The target is a response regulator transcription factor from an unclassified Pedobacter, and the sequence used here may represent only one domain of the protein.

Target sequence: MKRIFVLEKDSDILSIISLILHEEGFVVEGVKTVQELRGLLEKRKPNAILLDVISPYFEEAEFCKSLKSSKISRDIPIIVLSTNNQVKEALAKVCADDVISKPFDLNDLISSVKNQLVA

The binder is a nanobody (VHH) of 126 residues, with the starting sequence: QVQLVESGGGLVQAGGSLRLSCAVSGRTSIIYAYGWFRQAPGKEREFVAGITPSGGVTYVADSAKGRFTISRDNAKNSVYLQMDSLKPEDTALYYCAAIPRDARLGGRIDDENLYWGQGTQVTVSS

Predicted starting complex, target first:
């Protein structure tokens, strides 16, 4: 069973994403802050990370980059959600294995997660 | 084509309980989750609780944790919201919703993205 960590500040969206991914057969651990996500990563390694990033200049963008610099986490696929085209351009070449525009279709989210987990 | 019909709303004193019911009919195979949302006067509609179709996983909004429980009866195609320890702040129009696989998230929730019931009024007096 595959484990997904989700960082999303909006608790309604986080709850809905978590419900949908659970229905698809994933184990989902959702958090609202970068610090909470760091805490999860200290305890266990997920199969993918879903990361909501608001701005290329904010903490979440730097965290995305740091995950690819770390031996522990560099191989974990990262899917970035964002409304901001600058985030998409800034991170797609650096840390994100896929980038999804918000608002997004749930089908597109599910497909992205499954594609990153094909092994 | 999914139809949702809510019932069970009403007037209750603070500290009381109500159980909302949502009868689901139509093509449920495309539904990824069911949920309850609410809208108080002058506010945007907000998530209250959600449940997977299997009933194995639930989420409850922070404002309702420990007080509200969502459940599902697959045999009756029904979704329930048990509301205990009600507060005046819980006064709202409560909507049952079904979240299809092709729903859109990260913008505002509207009729194009989810299937909605007509709403049932819950009024909590002090």
């Amino acid at each position: 069973m595959k484990r997904i960590f989700v960082l999303e500040k909006d608790s309604d969206i986080l709850s809905i994403i978590s419900l949908i991914l659970h229905e698809e057969g994933f184990v989902v651990e959702g958090v609202k802050t970068v610090q909470e996500l760091r805490g999860l990563l200290e305890k266990r390694k997920p199969n993918a990370i879903l990361l909501d990033v608001i701005s290329p200049y904010f903490e979440e963008a730097e965290f995305c980059k740091s995950l690819k610099s770390s031996k522990i986490s560099r191989d974990i696929p990262i899917i970035v959600l964002s409304t901001n085209n600058q985030v998409k351009e800034a991170l797609a070449k650096v840390c994100a294995d896929d980038v999804i525009s918000k608002p997004f279709d749930l089908n597109d989210l599910i497909s992205s997660v499954k594609n990153q987990l094909v092994a | 084509q999914v139809q949702l019909v809510e019932s069970g709303g009403g007037l209750v004193q603070a500290g009381g309980s109500l159980r909302l019911s949502c009868a689901v009919s139509g093509r449920t195979s495309i539904i990824y989750a069911y949920g309850w949302f609410r809208q108080a006067p002058g506010k945007e509609r907000e998530f209250v609780a959600g449940i997977t179709p299997s009933g194995g996983v639930t989420y409850v909004a922070d404002s309702a944790k420990g007080r509200f429980t969502i459940s599902r009866d697959n045999a009756k195609n029904s979704v329930y919201l048990q509301m205990d320890s009600l507060k005046p702040e819980d006064t709202a129009l409560y909507y049952c919703a079904a979240i299809p696989r092709d729903a859109r998230l990260g913008g505002r929730i509207d009729d194009e993205n989810l299937y909605w019931g007509q709403g049932t009024q819950v009024t909590v007096s002090s």

The site combines a helical stretch of the target, from Asp12 to Glu24, with the loop from Lys102 to Asp105 and the adjoining Leu106. Nanobody residues are numbered sequentially along the chain, without an antibody numbering scheme. All structures and binding effects described here are computed, and however plausible they seem, none has been measured. Each mutant is built on the running best, initially the starting design, and compared with it.

The first mutant combines p.Arg104Tyr, p.Gly106Gln and p.Gly107Tyr in CDR3. Binder Arg104 lies against target Pro103, Phe104 and Asp105, forming a hydrogen bond to the Pro103 backbone and a salt bridge with Asp105. Both glycines graze target Pro103, and Gly106 also brushes Ile13 and Lys102. Predicted binding is much weaker, and the mutant is set aside. It has no reliable modelled pose. Loss of the salt bridge and crowding at the glycines are both possible causes, which this combination cannot separate.

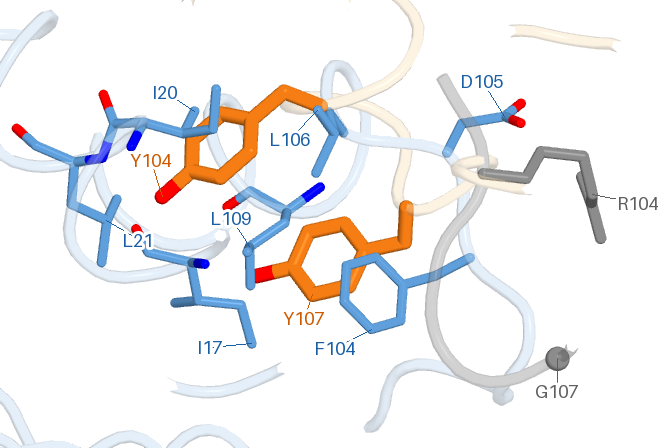
The p.Gly107Tyr and p.Arg104Tyr changes, laid onto the earlier pose near target Ile20, Phe104, Asp105 and Leu106, with old side chains gray, new ones orange and target residues blue. Dashes in these pictures mark polar contacts in a single prediction; the text counts only contacts that most of the models share.

The change p.Gly106Tyr, made alone, replaces the CDR3 glycine that lightly touches target Ile13, Lys102 and Pro103. The result is weaker predicted binding, again without a dependable pose. A large ring may not fit here, or the loop may need a backbone shape that glycine adopts more easily.

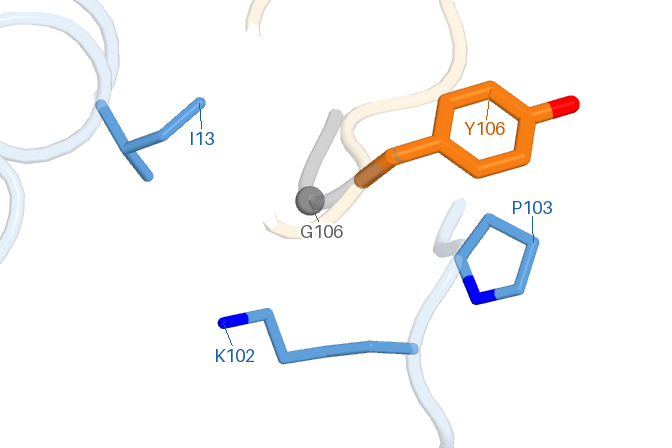
The p.Gly106Tyr change beside target Ile13, Lys102 and Pro103.

With p.Arg104Gly, the binder gives up the side chain that lies along target Pro103 to Asp105 and pairs with the aspartate. Predicted binding weakens sharply. The complex cannot be modelled with confidence, but glycine can supply neither the charge nor the packing of arginine, and it may also loosen CDR3.

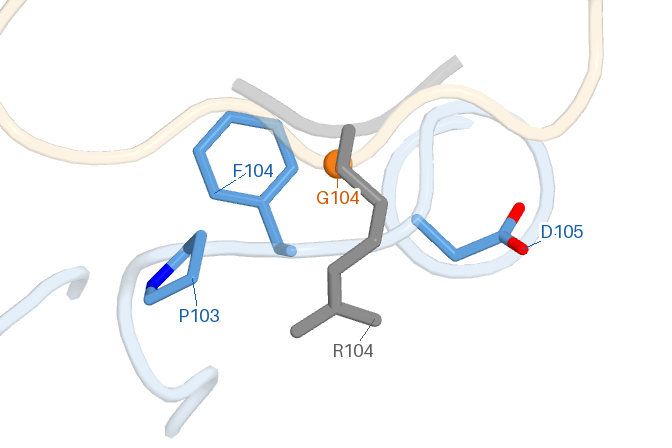
The p.Arg104Gly change with target Pro103, Phe104 and Asp105.

At the same position, p.Arg104Glu exchanges the positive partner of target Asp105 for a negative side chain. Here too, binding is predicted to be far weaker, and no trustworthy pose emerges. Glutamate restores some length but would bring like charges together, so simply occupying the position appears insufficient.

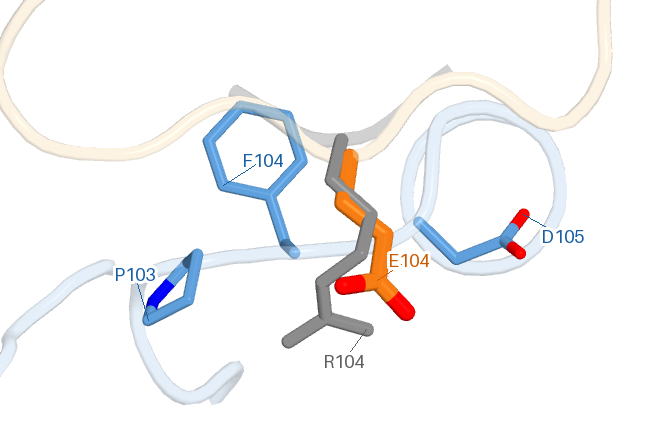
The p.Arg104Glu change with target Pro103, Phe104 and Asp105.

Further along CDR3, p.Gly107Ser adds a small hydroxyl-bearing side chain to a residue that only skims target Pro103. Predicted binding is stronger, and this mutant becomes the running best. Ser107 lies lightly against target Glu8, Asp10, Ile13, Thr83 and Lys102. Elsewhere, binder Thr52 gains packing and a hydrogen bond with target Glu23, and binder Tyr32 gains packing on Leu106 while losing it on Glu24. Binder Ala33 and Pro53 lose their contacts with Leu19 and Glu23, respectively. Since the serine makes no firm contact, the benefit may come from a steadier loop or a small shift in how the nanobody sits.

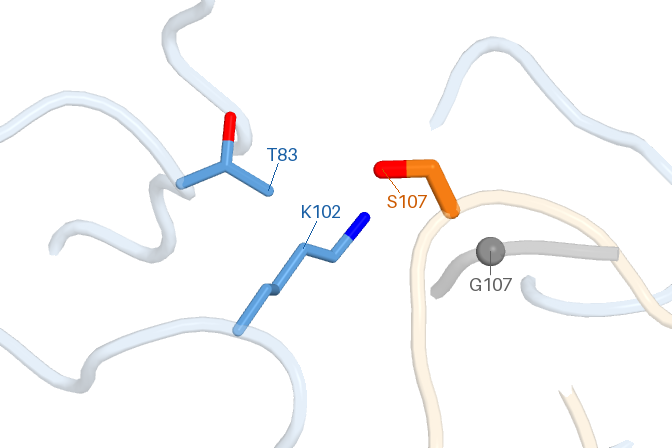
The p.Gly107Ser change near target Thr83 and Lys102, with the old binder laid onto the new pose.

The next mutant, p.Pro100Ile, alters a CDR3 proline that has only marginal contact with target Leu106. It is predicted to bind more weakly and is not retained. Isoleucine touches Leu106 just as faintly. Binder Tyr32, Ala33 and Pro53 pick up contacts, but Thr52 and Val57 lose their hold on target Glu23. Proline restricts the backbone, so its value may lie in shaping the loop.

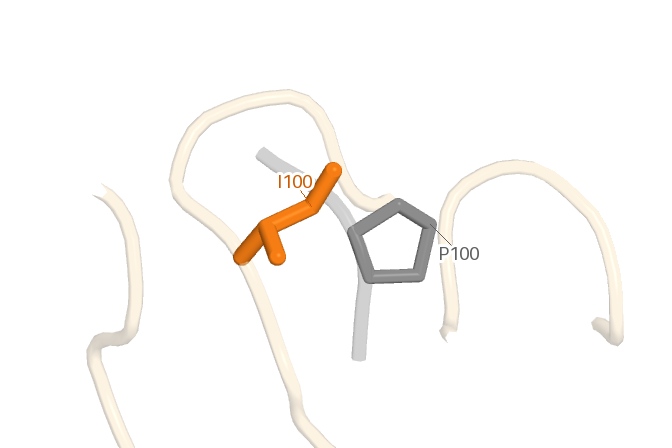
The p.Pro100Ile change, with no target residue close enough to be drawn.

In CDR2, p.Tyr59Thr replaces a ring that rests on Ser15, Ser18 and Leu19 of the target helix. Weaker binding is predicted. Threonine keeps only the Leu19 contact, which suggests that a short side chain covers too little of the helix.

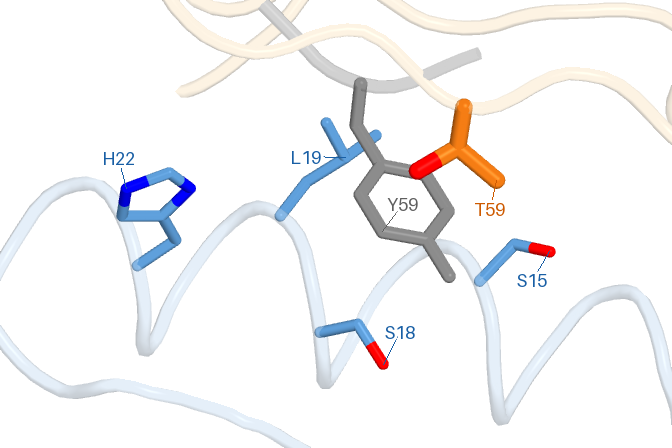
The p.Tyr59Thr change against target Ser15, Ser18, Leu19 and His22.

The change p.Tyr59Phe removes only the hydroxyl from that same ring on target Ser15, Ser18 and Leu19. Predicted binding is essentially unchanged, and the running best keeps its tyrosine. Phenylalanine packs against target Ser18 and His22. Read alongside the threonine mutant, this implies that a broad aromatic surface matters more than the hydroxyl.

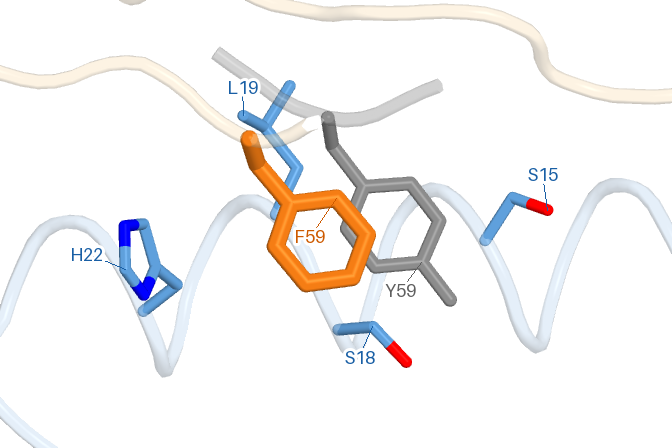
The p.Tyr59Phe change against target Ser15, Ser18, Leu19 and His22.

Also in CDR2, p.Ser54Arg puts a long, positive side chain in place of a serine that scarcely reaches target Glu23. Predicted binding becomes much stronger, and the change joins Ser107 in the running best. Arg54 forms salt bridges with target Glu23 and Glu24, while binder Tyr59 gains packing on His22. Arginine probably suits this acidic end of the helix because it has the reach that serine lacks and a charged group broad enough to engage neighbouring carboxylates.

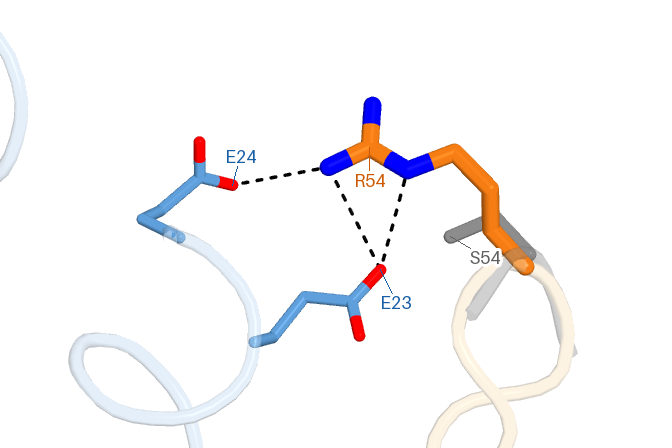
The p.Ser54Arg change with target Glu23 and Glu24.

Returning to CDR3, p.Arg104Val substitutes a short hydrophobic residue for the arginine that packs on target Pro103 and Phe104, bonds to the Pro103 backbone and pairs with Asp105. The mutant shows far weaker predicted binding. Valine preserves the packing but loses the hydrogen bond and the salt bridge. A salt bridge appears between binder Asp62 and target Lys32, yet binder Thr52 loses its Leu19 packing and Glu23 hydrogen bond, and Arg54 parts from Glu24. Together with the glycine and glutamate mutants, this suggests that the polar interactions of Arg104 help to seat the whole interface.

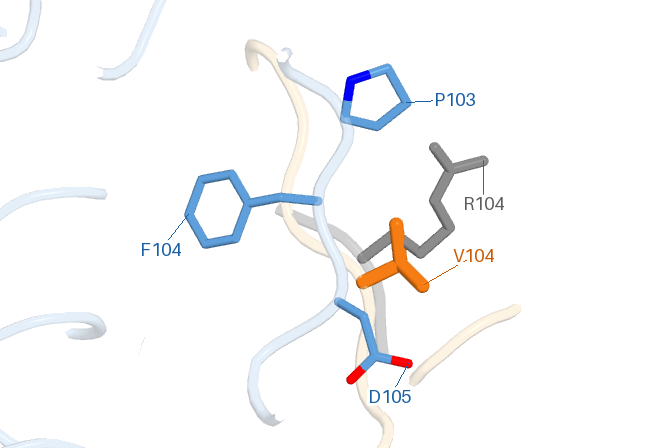
The p.Arg104Val change with target Pro103, Phe104 and Asp105.

Another CDR3 mutant brings together p.Arg104Asp, p.Leu105Met and p.Ile109Asn. Next to the arginine that pairs with target Asp105, binder Leu105 nestles among target Ile13, Ile16, Phe104 and Leu106 and shares a backbone hydrogen bond with Phe104. Binder Ile109 rests on target Asp12, Ile13 and Ile16. Binding is predicted to be much weaker, and the pose is too uncertain to yield contacts. Charge reversal at position 104 could be enough, given the glutamate result. The flexible methionine and polar asparagine may also fit the hydrophobic surface less well, but their effects are not isolated.

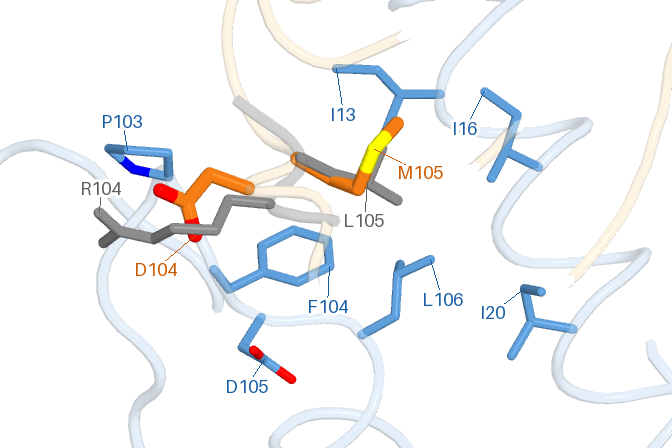
The p.Leu105Met and p.Arg104Asp changes among target Ile13, Ile16, Ile20 and Pro103 to Leu106.

The change p.Ala103Ser adds a hydroxyl to a CDR3 alanine in glancing contact with target Phe104, Asp105 and Leu106. It makes no appreciable difference to predicted binding, so alanine stays. The serine packs on target Leu106 and forms a backbone-to-backbone hydrogen bond with it. That bond needs no hydroxyl, and alanine makes it in the starting design, which may explain why either small residue serves.

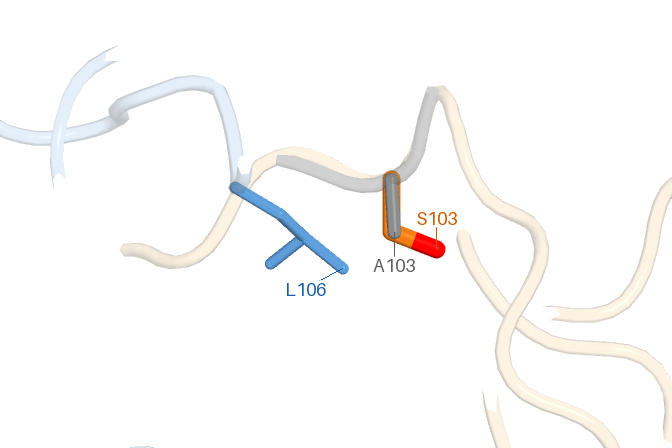
The p.Ala103Ser change beside target Leu106.

With p.Ser107Thr, a methyl group is added to the CDR3 serine that brushes target Asp10, Ile13, Thr83 and Lys102. Predicted binding remains about level, and serine is kept. Threonine touches the same residues lightly, along with Glu8, so there seems to be room for the methyl but little for it to gain.

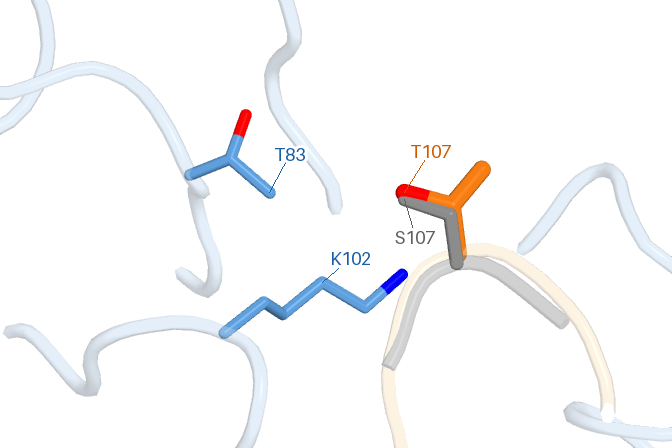
The p.Ser107Thr change near target Thr83 and Lys102.

The following mutant pairs p.Gly55Arg in CDR2 with p.Ile99Leu and p.Glu112Asp in CDR3. Binder Gly55 hydrogen-bonds to target Glu23 through its backbone, Ile99 packs on target Ile16, and Glu112 has no persistent contact with the target. Stronger binding is predicted, and all three changes pass into the running best. Arg55 lies against Glu23 and hydrogen-bonds to its backbone, Leu99 packs on target Leu106 instead of Ile16, and Asp112 still makes no lasting contact. More positive charge near the acidic helix end could help, although Arg55 shows no salt bridge, and so could the altered hydrophobic packing. No single change can be credited.

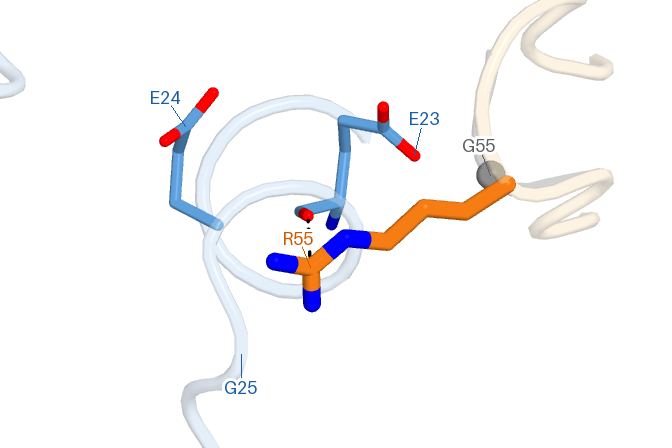
The p.Gly55Arg change with target Glu23, Glu24 and Gly25.

In p.Thr52Ser, a methyl group is removed from the CDR2 threonine that packs on target Leu19 and Glu23 and hydrogen-bonds to the latter. Predicted binding is much weaker, and threonine is retained. Serine keeps its interactions with Glu23 but no longer packs on Leu19. In CDR3, Ala103 loses its backbone hydrogen bond with target Leu106, and Arg104 its packing on target Asp105. The methyl probably fills a space against Leu19, and its removal may unsettle the pose well beyond CDR2.

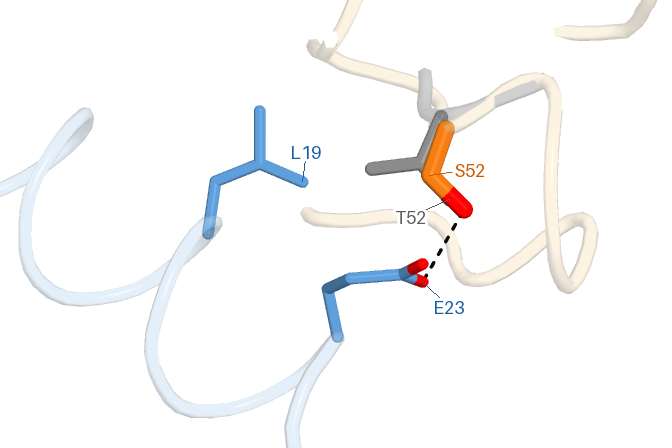
The p.Thr52Ser change with target Leu19 and Glu23.

The best design overall therefore carries p.Ser54Arg, p.Gly55Arg, p.Ile99Leu, p.Gly107Ser and p.Glu112Asp. Its interface is modelled with confidence, and its predicted binding is much stronger than that of the starting design.

Final sequence: QVQLVESGGGLVQAGGSLRLSCAVSGRTSIIYAYGWFRQAPGKEREFVAGITPRRGVTYVADSAKGRFTISRDNAKNSVYLQMDSLKPEDTALYYCAALPRDARLGSRIDDDNLYWGQGTQVTVSS

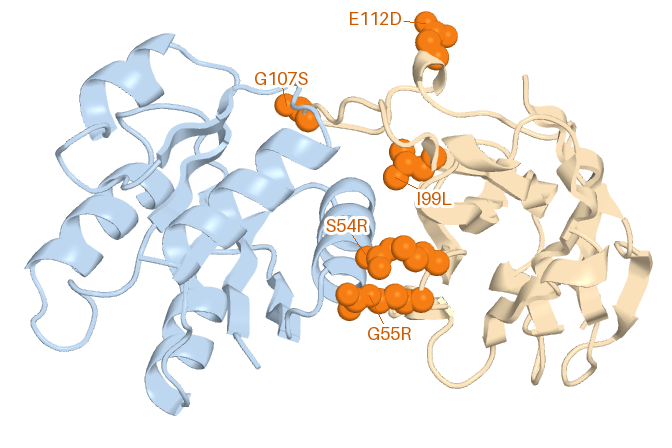
The whole final complex, with the target pale blue, the binder pale orange and the side chains that differ from the start shown as orange spheres.

For this target, the predictions favor a binder that places positive charge at two separate acidic sites: Arg104 against target Asp105 and the Pro103 backbone, and Arg54 against target Glu23 and Glu24. Between them, the hydrophobic surface of target Ile13, Ile16, Phe104 and Leu106 is covered by binder Leu99, Leu105 and Ile109, although none of these positions is tested alone. Along the helix, the predictions favor threonine at binder position 52, which combines packing on Leu19 with a hydrogen bond to Glu23, and an aromatic ring at 59. Binder Tyr32 and Phe47 also contact the helix but are never varied. Within CDR3, they favor proline at 100 and glycine at 106, and accept alanine or serine at 103 and serine or threonine at 107. The changes to avoid, on these predictions, are a neutral or acidic replacement for Arg104, a smaller side chain at 52 or 59, a bulky ring at 106, and isoleucine in place of Pro100.